# Nanobody variants against a bacterial cupin domain

The target was a bacterial cupin domain: MSTDEYYFKEGCFIQEWHNAPDDETVSVAHVRVEPRQTTKLHALTATTERYIMLQGRGQVTVGSKSWLVEAGDVVVIPPDQAQAIENLEDQDLVFLAVCTPRFDIENYQELQP

The starting nanobody, numbered sequentially along its chain, was: QVQLVETGGGLVQPGGSLRLSCTASGFPFSESVMNWVRQAPGKGLEWLSGILGLGGVGYYADSVKGRFTISRDNAKNTLYLQMNSLQPDDTAVYFCAKPDDDLDDSYASDVDFAYWGQGTQVTVSS

Computed backbone of the complex, before any changes:
């Protein structure tokens, strides 16, 4: 069971598919980045995040590395690494964000003012 | 094909400032993430800064944060590095670099880039 979609401060729309206190091991969110938008540069303390790309093409940045991703690609973002994804196209960029352990806003580090 | 050409290096006194330029061609510059890397005499490569494509947001290694500013001019296909408060240990060859847009090399070192300029020498001495 999913929740309603909301706008998140990193520059995307989030729908949480699974993030429950009784399962600390993993969370899953559906993420949508509008055409020509980019998420804010950020990092997650002590959390591995994986983007599972579902729709569109984007340019992902992980630390000093950047490359193009499309549906079917998986991006692995180690803990504390700078991350952003840019939607270079005129359609929504859609992916699942899978966090291990579950996403906790207190681990979110903004890396741009 | 992809070409990157650095200019603007030179001799500067400690505490001084210098602005490096990197002119780019052969790829869609305005959408590309670009980077600055340096190599001090007898040392390895050190990643300094990157700048996002669409957002134009710069980010920095701790060693230069607060002193260096990365920027870009997409109309001129040019990347910049403004360097302030320079010290003798900033002496190095400075390179602009970009990854291969089609390769996921996230497991490679933070200075492993597909395309490099020839570099420009910066010397900071009294």

Every structure and binding effect described here was computed rather than measured.

## CDR3 and the target strand around Trp67

The first design changed serine 106 to phenylalanine in the binder's CDR3 loop, and predicted binding was far weaker. Ser106 had rested against the target's Trp67. Two aromatic rings can stack well if they have room, but this variant could not be placed reliably on the target, so the larger side chain may not have fitted. The starting nanobody remained the current lead.

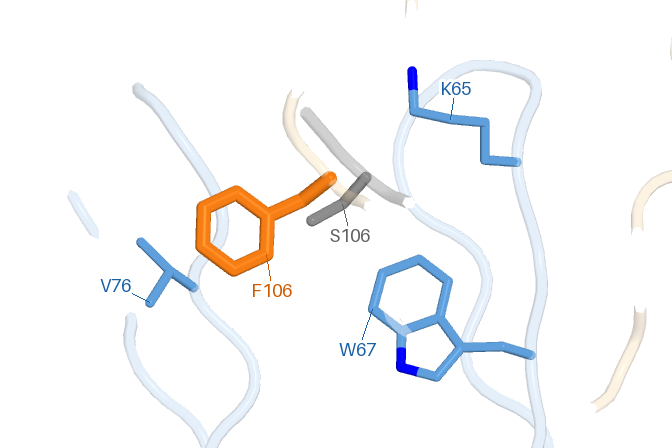
Serine 106 to phenylalanine, with the old side chain in gray, the new one in orange, and target Lys65, Trp67 and Val76 in blue. In every panel, a dashed line is a polar contact in that particular model; the discussion ignores those that don't recur across predictions.

Changing aspartate 101 to serine and valine 111 to aspartate, both in CDR3, lowered predicted affinity sharply. Asp101 had lain against target Leu68, their backbones hydrogen-bonded, while Val111 had only grazed target Lys65. A new acid near that lysine might look attractive, but no dependable complex emerged, and the two effects could not be separated.

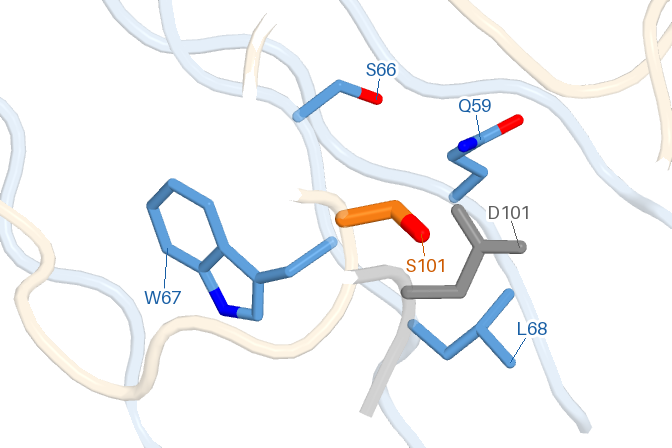
Aspartate 101 to serine, with target Gln59, Ser66, Trp67 and Leu68.

A design combining tyrosine 59 to lysine in CDR2 with proline 99 to glutamate in CDR3 was far inferior by the score. Tyr59 had touched target Leu41 and hydrogen-bonded to the backbone of target Gly63, and Pro99 had sat against target Ser66. Both mutations replaced a ring with a flexible, charged chain, and the binder's position became uncertain.

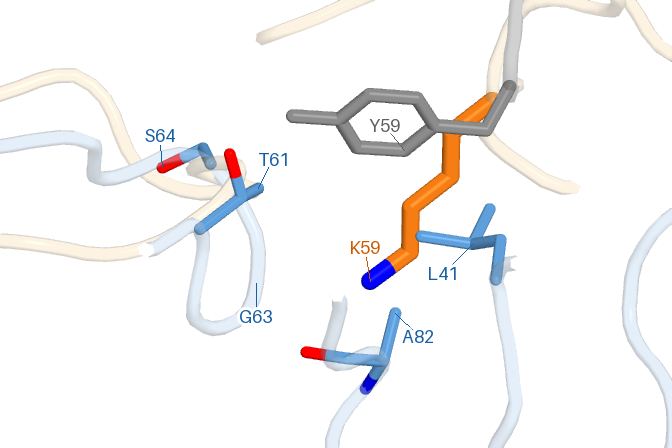
Tyrosine 59 to lysine, overlaid on the earlier pose, with target Leu41, Thr61 and Gly63.

With serine 106 to proline, predicted binding was much weaker. No reliable model showed what became of the contact with target Trp67. Proline restricts the backbone and phenylalanine adds bulk, so the two results suggested that this spot suited a small, adaptable, polar residue.

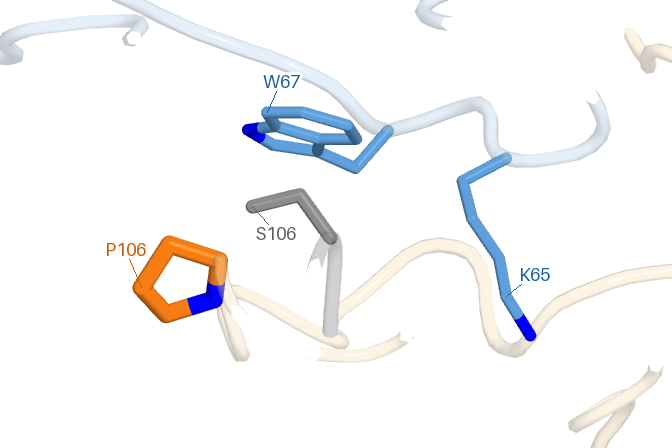
Serine 106 to proline, overlaid on the earlier pose, with target Lys65 and Trp67.

## CDR2 and the edges of the interface

Mutating leucine 54 to tryptophan in CDR2 gave lower predicted affinity. Leu54 had nestled among target Arg36, Glu86 and Leu88, with a backbone hydrogen bond to Glu86. The variant adopted a different pose, in which Trp54 met target Gln59 and Ser66 and hydrogen-bonded to the Ser66 backbone. The large indole ring may have fitted poorly in the original site.

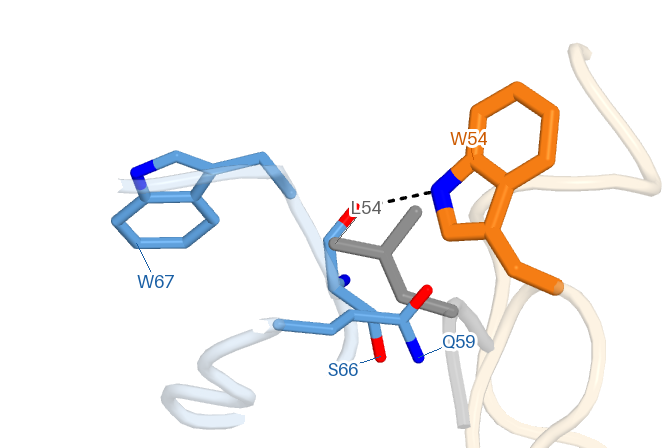
Leucine 54 to tryptophan, with the old binder overlaid on the new pose beside target Gln59, Ser66 and Trp67.

Mutating proline 28 to threonine in CDR1 and aspartate 102 to arginine in CDR3 gave higher predicted affinity. Position 28 made no lasting target contact before or after, and Arg102 lost the faint touch of Asp102 on target Leu68. Elsewhere, binder Glu31 gained contact with target Leu88. The benefit may have been indirect, through loop shape or charge, and could not be assigned to either mutation. This design became the current lead.

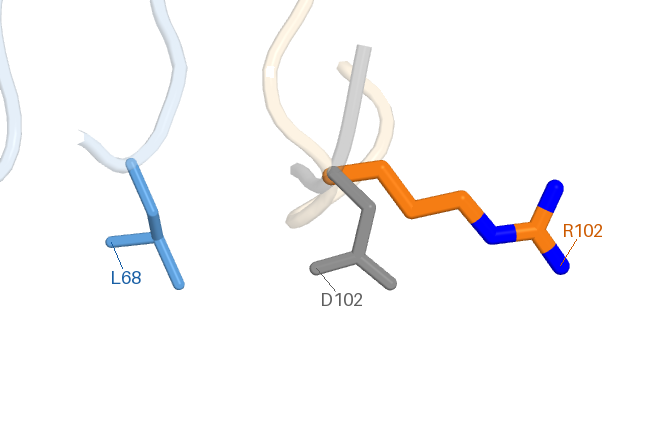
Aspartate 102 to arginine, with target Leu68.

The next design paired leucine 52 to valine in CDR2 with tyrosine 107 to phenylalanine in CDR3, and predicted binding was far weaker than for the current lead. Leu52 had pressed against target Thr61 and Ala84, whereas Tyr107 had just brushed target Lys65. The mutations shortened a hydrophobic side chain and removed a hydroxyl, but the complex was too uncertain to show which mattered.

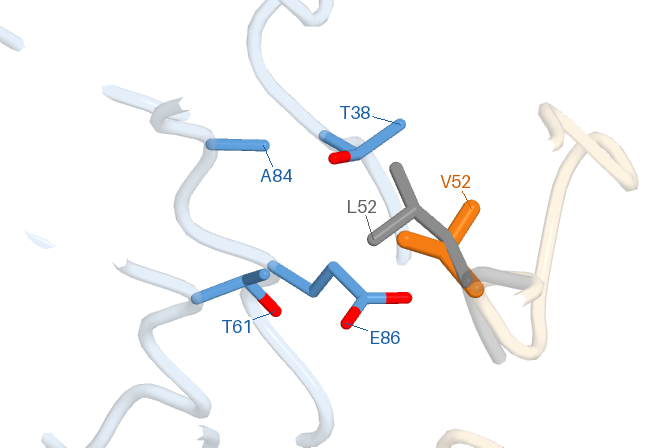
Leucine 52 to valine, overlaid on the earlier pose, with target Thr38, Thr61, Ala84 and Glu86.

## Binder Tyr59 and target Leu41

Tyrosine 59 to lysine, this time alone, made predicted affinity much lower. In the current lead, the tyrosine lay across target Leu41 and Thr61 and hydrogen-bonded to the Gly63 backbone. The lysine variant had no well-defined placement, plausibly because a slender, charged chain could not cover that surface as a flat ring did. This mutation could therefore have accounted for the earlier loss seen alongside Glu99.

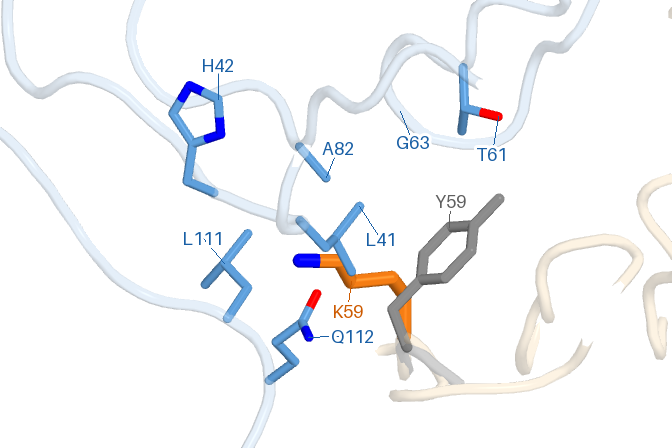
Tyrosine 59 to lysine, overlaid on the earlier pose, with target Leu41, Thr61, Gly63 and Gln112.

Tyrosine 59 to arginine, together with aspartate 101 to serine, was far inferior by the score. No trustworthy pose was obtained. Asp101 only skimmed target Leu68 in the current lead, which made the loss of the tyrosine's packing the likelier cause, although this design did not isolate it. Arginine has a flat end group, but a charged one, poorly matched to a leucine surface.

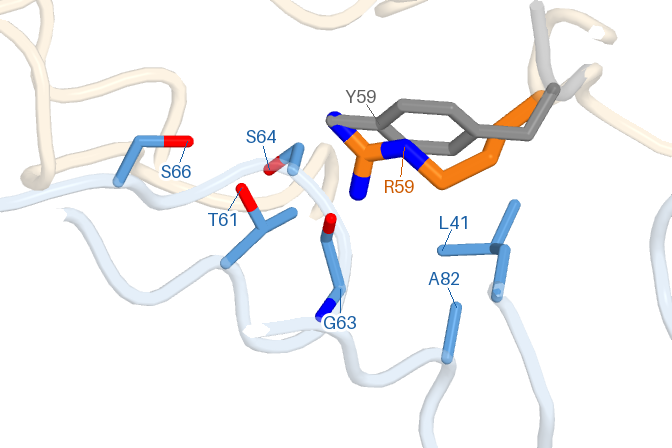
Tyrosine 59 to arginine, overlaid on the earlier pose, with target Leu41, Thr61 and Gly63.

## The CDR2 loop beside target Glu86

Glycine 53 to alanine in CDR2, combined with serine 109 to aspartate in CDR3, left predicted affinity about the same. Ala53 preserved the backbone hydrogen bond to target Glu86. Asp109 made a backbone hydrogen bond to target Lys65, which Ser109 had scarcely reached in the current lead. That bond brought no net advantage, and the design was set aside.

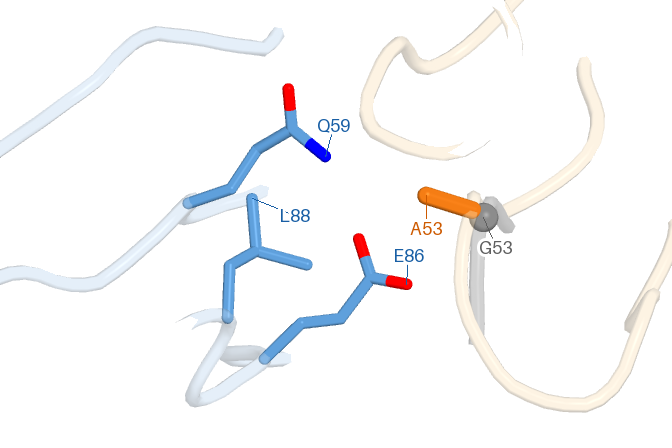
Glycine 53 to alanine, with target Gln59, Glu86 and Leu88.

When the mutation was glycine 53 to arginine, predicted binding became far weaker. Gly53 had approached target Glu86 closely enough to bond through its backbone. Arginine could in principle pair with that glutamate, but the variant found no convincing pose, perhaps because such a close approach left no room for a long side chain.

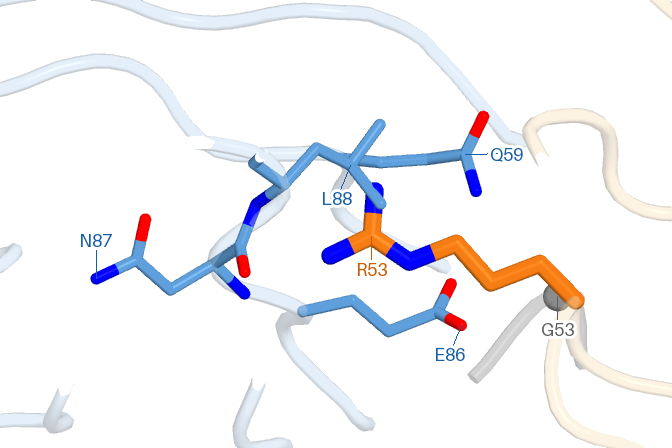
Glycine 53 to arginine, overlaid on the earlier pose, with target Gln59, Glu86, Asn87 and Leu88.

A design carrying leucine 54 to lysine and tyrosine 59 to leucine had much lower predicted affinity. Leu54 had contacted target Arg36, Glu86 and Leu88, and Tyr59 had contacted target Leu41, Thr61 and Gly63. The new arrangement was unresolved. Lysine might have been repelled by Arg36, and leucine lacked tyrosine's ring and hydroxyl, so either mutation could have contributed.

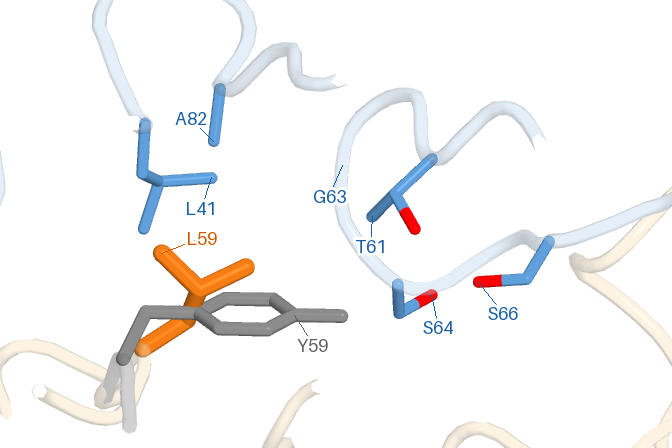
Tyrosine 59 to leucine, overlaid on the earlier pose, with target Leu41, Thr61 and Gly63.

On its own, glycine 53 to alanine made predicted binding stronger. The backbone hydrogen bond to target Glu86 persisted, and neighboring binder Leu54 gained contact with target Gln37. Alanine adds only a methyl group and is less flexible than glycine, so it may have steadied the loop without crowding it. By inference, Asp109 had offset this benefit in the earlier pair. Ala53 joined the current lead.

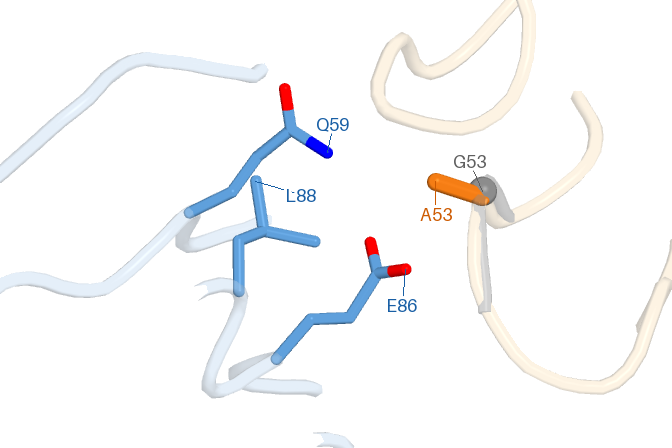
Glycine 53 to alanine, beside target Gln59, Glu86 and Leu88.

## The start of CDR3 near target Ser66

Proline 99 to alanine with serine 109 to aspartate was roughly equivalent to the current lead by the score. Ala99 only grazed target Ser66, against which proline had fitted. Here Ser109 had a backbone hydrogen bond to target Lys65 and Asp109 hardly touched it, the reverse of the earlier comparison. That bond was thus a poor guide to the outcome, and neither mutation was kept.

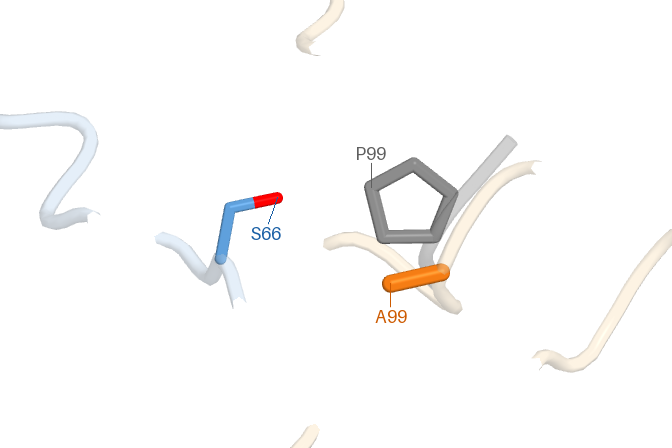
Proline 99 to alanine, with target Ser66.

Changing aspartate 100 to alanine produced higher predicted affinity. Both residues made only marginal contact with target Ser66 and Trp67, so the local contacts did not explain the gain. In CDR1, however, binder Val33 acquired a backbone hydrogen bond to target Gln59, suggesting that removing the charge let nearby loops settle differently. This design became the current lead.

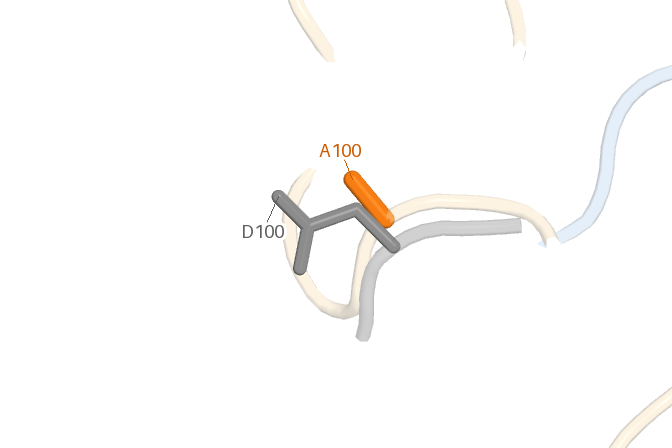
Aspartate 100 to alanine, with no target residue near enough to be drawn.

## CDR2 along target Thr61, Glu86 and Leu88

With alanine 53 to valine in CDR2 and leucine 103 to aspartate in CDR3, predicted binding was far weaker. Val53 kept the backbone bond to target Glu86 and reached target Leu88, but Asp103 lost the packing of Leu103 against target Trp67. Binder Glu31 lost its salt bridge to target Arg36, and both Glu31 and Val33 lost their backbone hydrogen bonds to target Gln59. Binder Tyr59 regained a bond to target Gly63 that the current lead lacked, evidently without compensating.

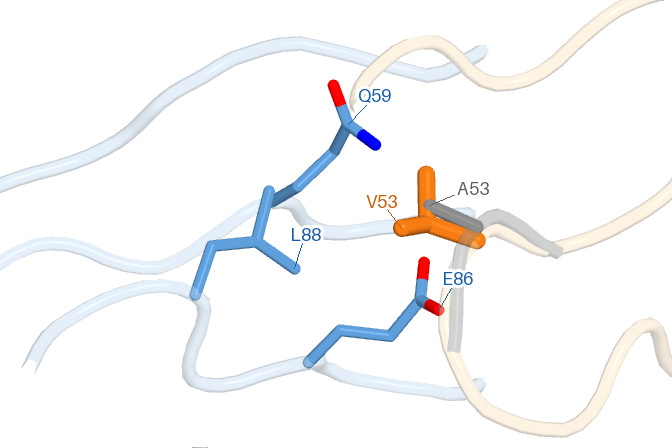
Alanine 53 to valine, with target Gln59, Glu86 and Leu88.

Alanine 53 to valine alone was inferior to the current lead by the score. Val53 again bonded to target Glu86 and touched target Leu88, while binder Val33 lost its bond to target Gln59. The branched side chain may have nudged the binder out of its best fit. The larger loss in the preceding design suggested that replacing hydrophobic Leu103 with an acid had its own cost.

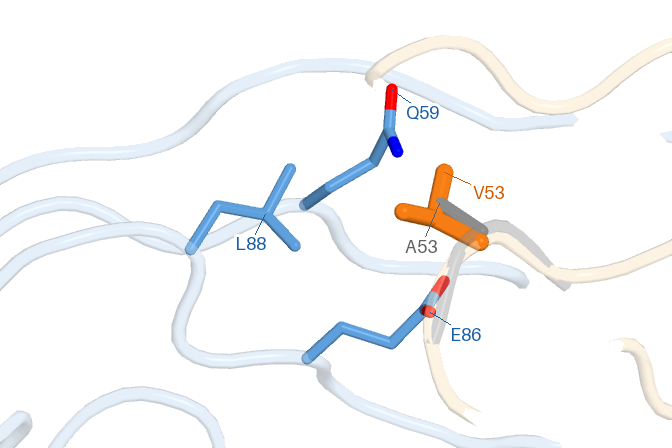
Alanine 53 to valine, beside target Gln59, Glu86 and Leu88.

As a single mutation, leucine 52 to valine lowered predicted affinity greatly. Leu52 had spanned target Thr61 and Glu86, whereas Val52 reached only Glu86, and the bond between binder Val33 and target Gln59 disappeared. Both side chains are hydrophobic, so leucine's length and shape probably made the difference.

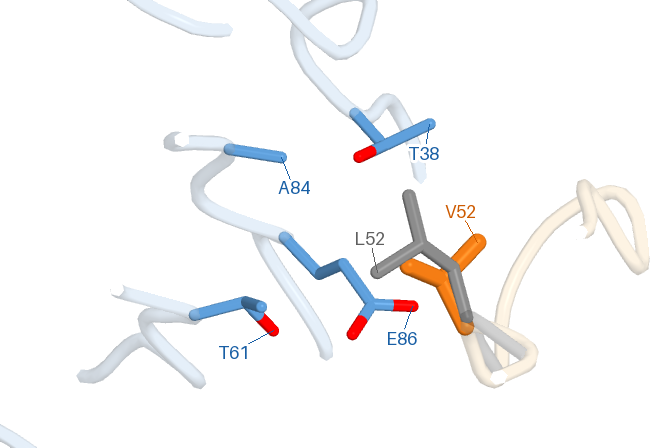
Leucine 52 to valine, with target Thr38, Thr61, Ala84 and Glu86.

Tyrosine 59 to alanine resulted in much weaker predicted binding. The ring that had covered target Leu41 and Thr61 was gone, and the binder could not be positioned with any certainty. Since Tyr59 had no hydrogen bond to target Gly63 in the current lead, its broad packing surface seemed the best explanation for every result at this position.

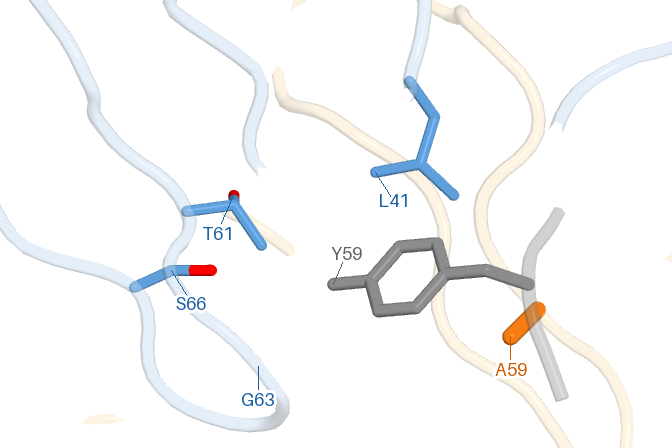
Tyrosine 59 to alanine, overlaid on the earlier pose, with target Leu41, Thr61, Gly63 and Ser66.

## The interface as a whole

The best design carried proline 28 to threonine, glycine 53 to alanine, aspartate 100 to alanine and aspartate 102 to arginine. Its predicted binding was far stronger than that of the starting nanobody, and its interface was modelled with confidence.

Its sequence was: QVQLVETGGGLVQPGGSLRLSCTASGFTFSESVMNWVRQAPGKGLEWLSGILALGGVGYYADSVKGRFTISRDNAKNTLYLQMNSLQPDDTAVYFCAKPADRLDDSYASDVDFAYWGQGTQVTVSS

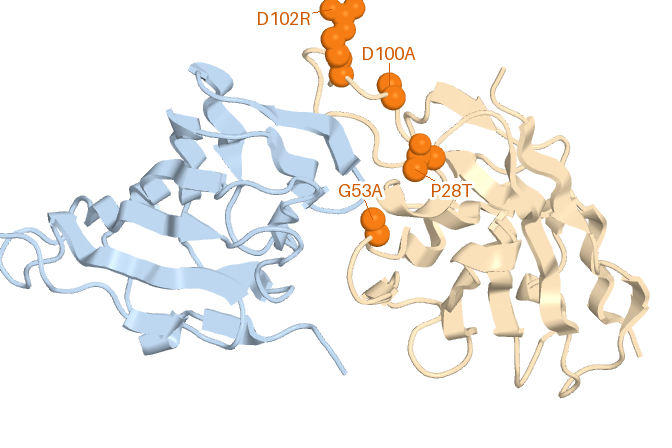
The whole final complex, with the target in pale blue, the binder in pale orange and the side chains that differ from the start as orange spheres.

The predictions favored a closely fitted CDR2. That meant an aromatic Tyr59 over target Leu41 and Thr61, a Leu52 long enough to span target Thr61 and Glu86, and Leu54 against target Arg36, Gln37, Thr38, Glu86 and Leu88. The backbones of binder residues 53 and 54 bonded to target Glu86, and alanine suited position 53 better than glycine or the larger residues tried.

Around this core, the favored design held target Gln59 through the backbones of binder Glu31 and Val33, with acidic Glu31 also pairing with target Arg36. CDR3 followed the target from Ser64 to Leu68, using backbone hydrogen bonds from Asp101, Ser109 and Asp110 and packing from Pro99, Tyr107 and hydrophobic Leu103. Alanine was preferred to aspartate at position 100, and Thr28 and Arg102 were favored as a pair.

The predictions argued against replacing the binder's Tyr59, shortening Leu52, going beyond alanine in size at 53, or placing tryptophan at 54, phenylalanine or proline at 106 and probably an acid at 103. They favored keeping the main packing side chains intact while adjusting loop residues whose side chains had little direct contact with the target.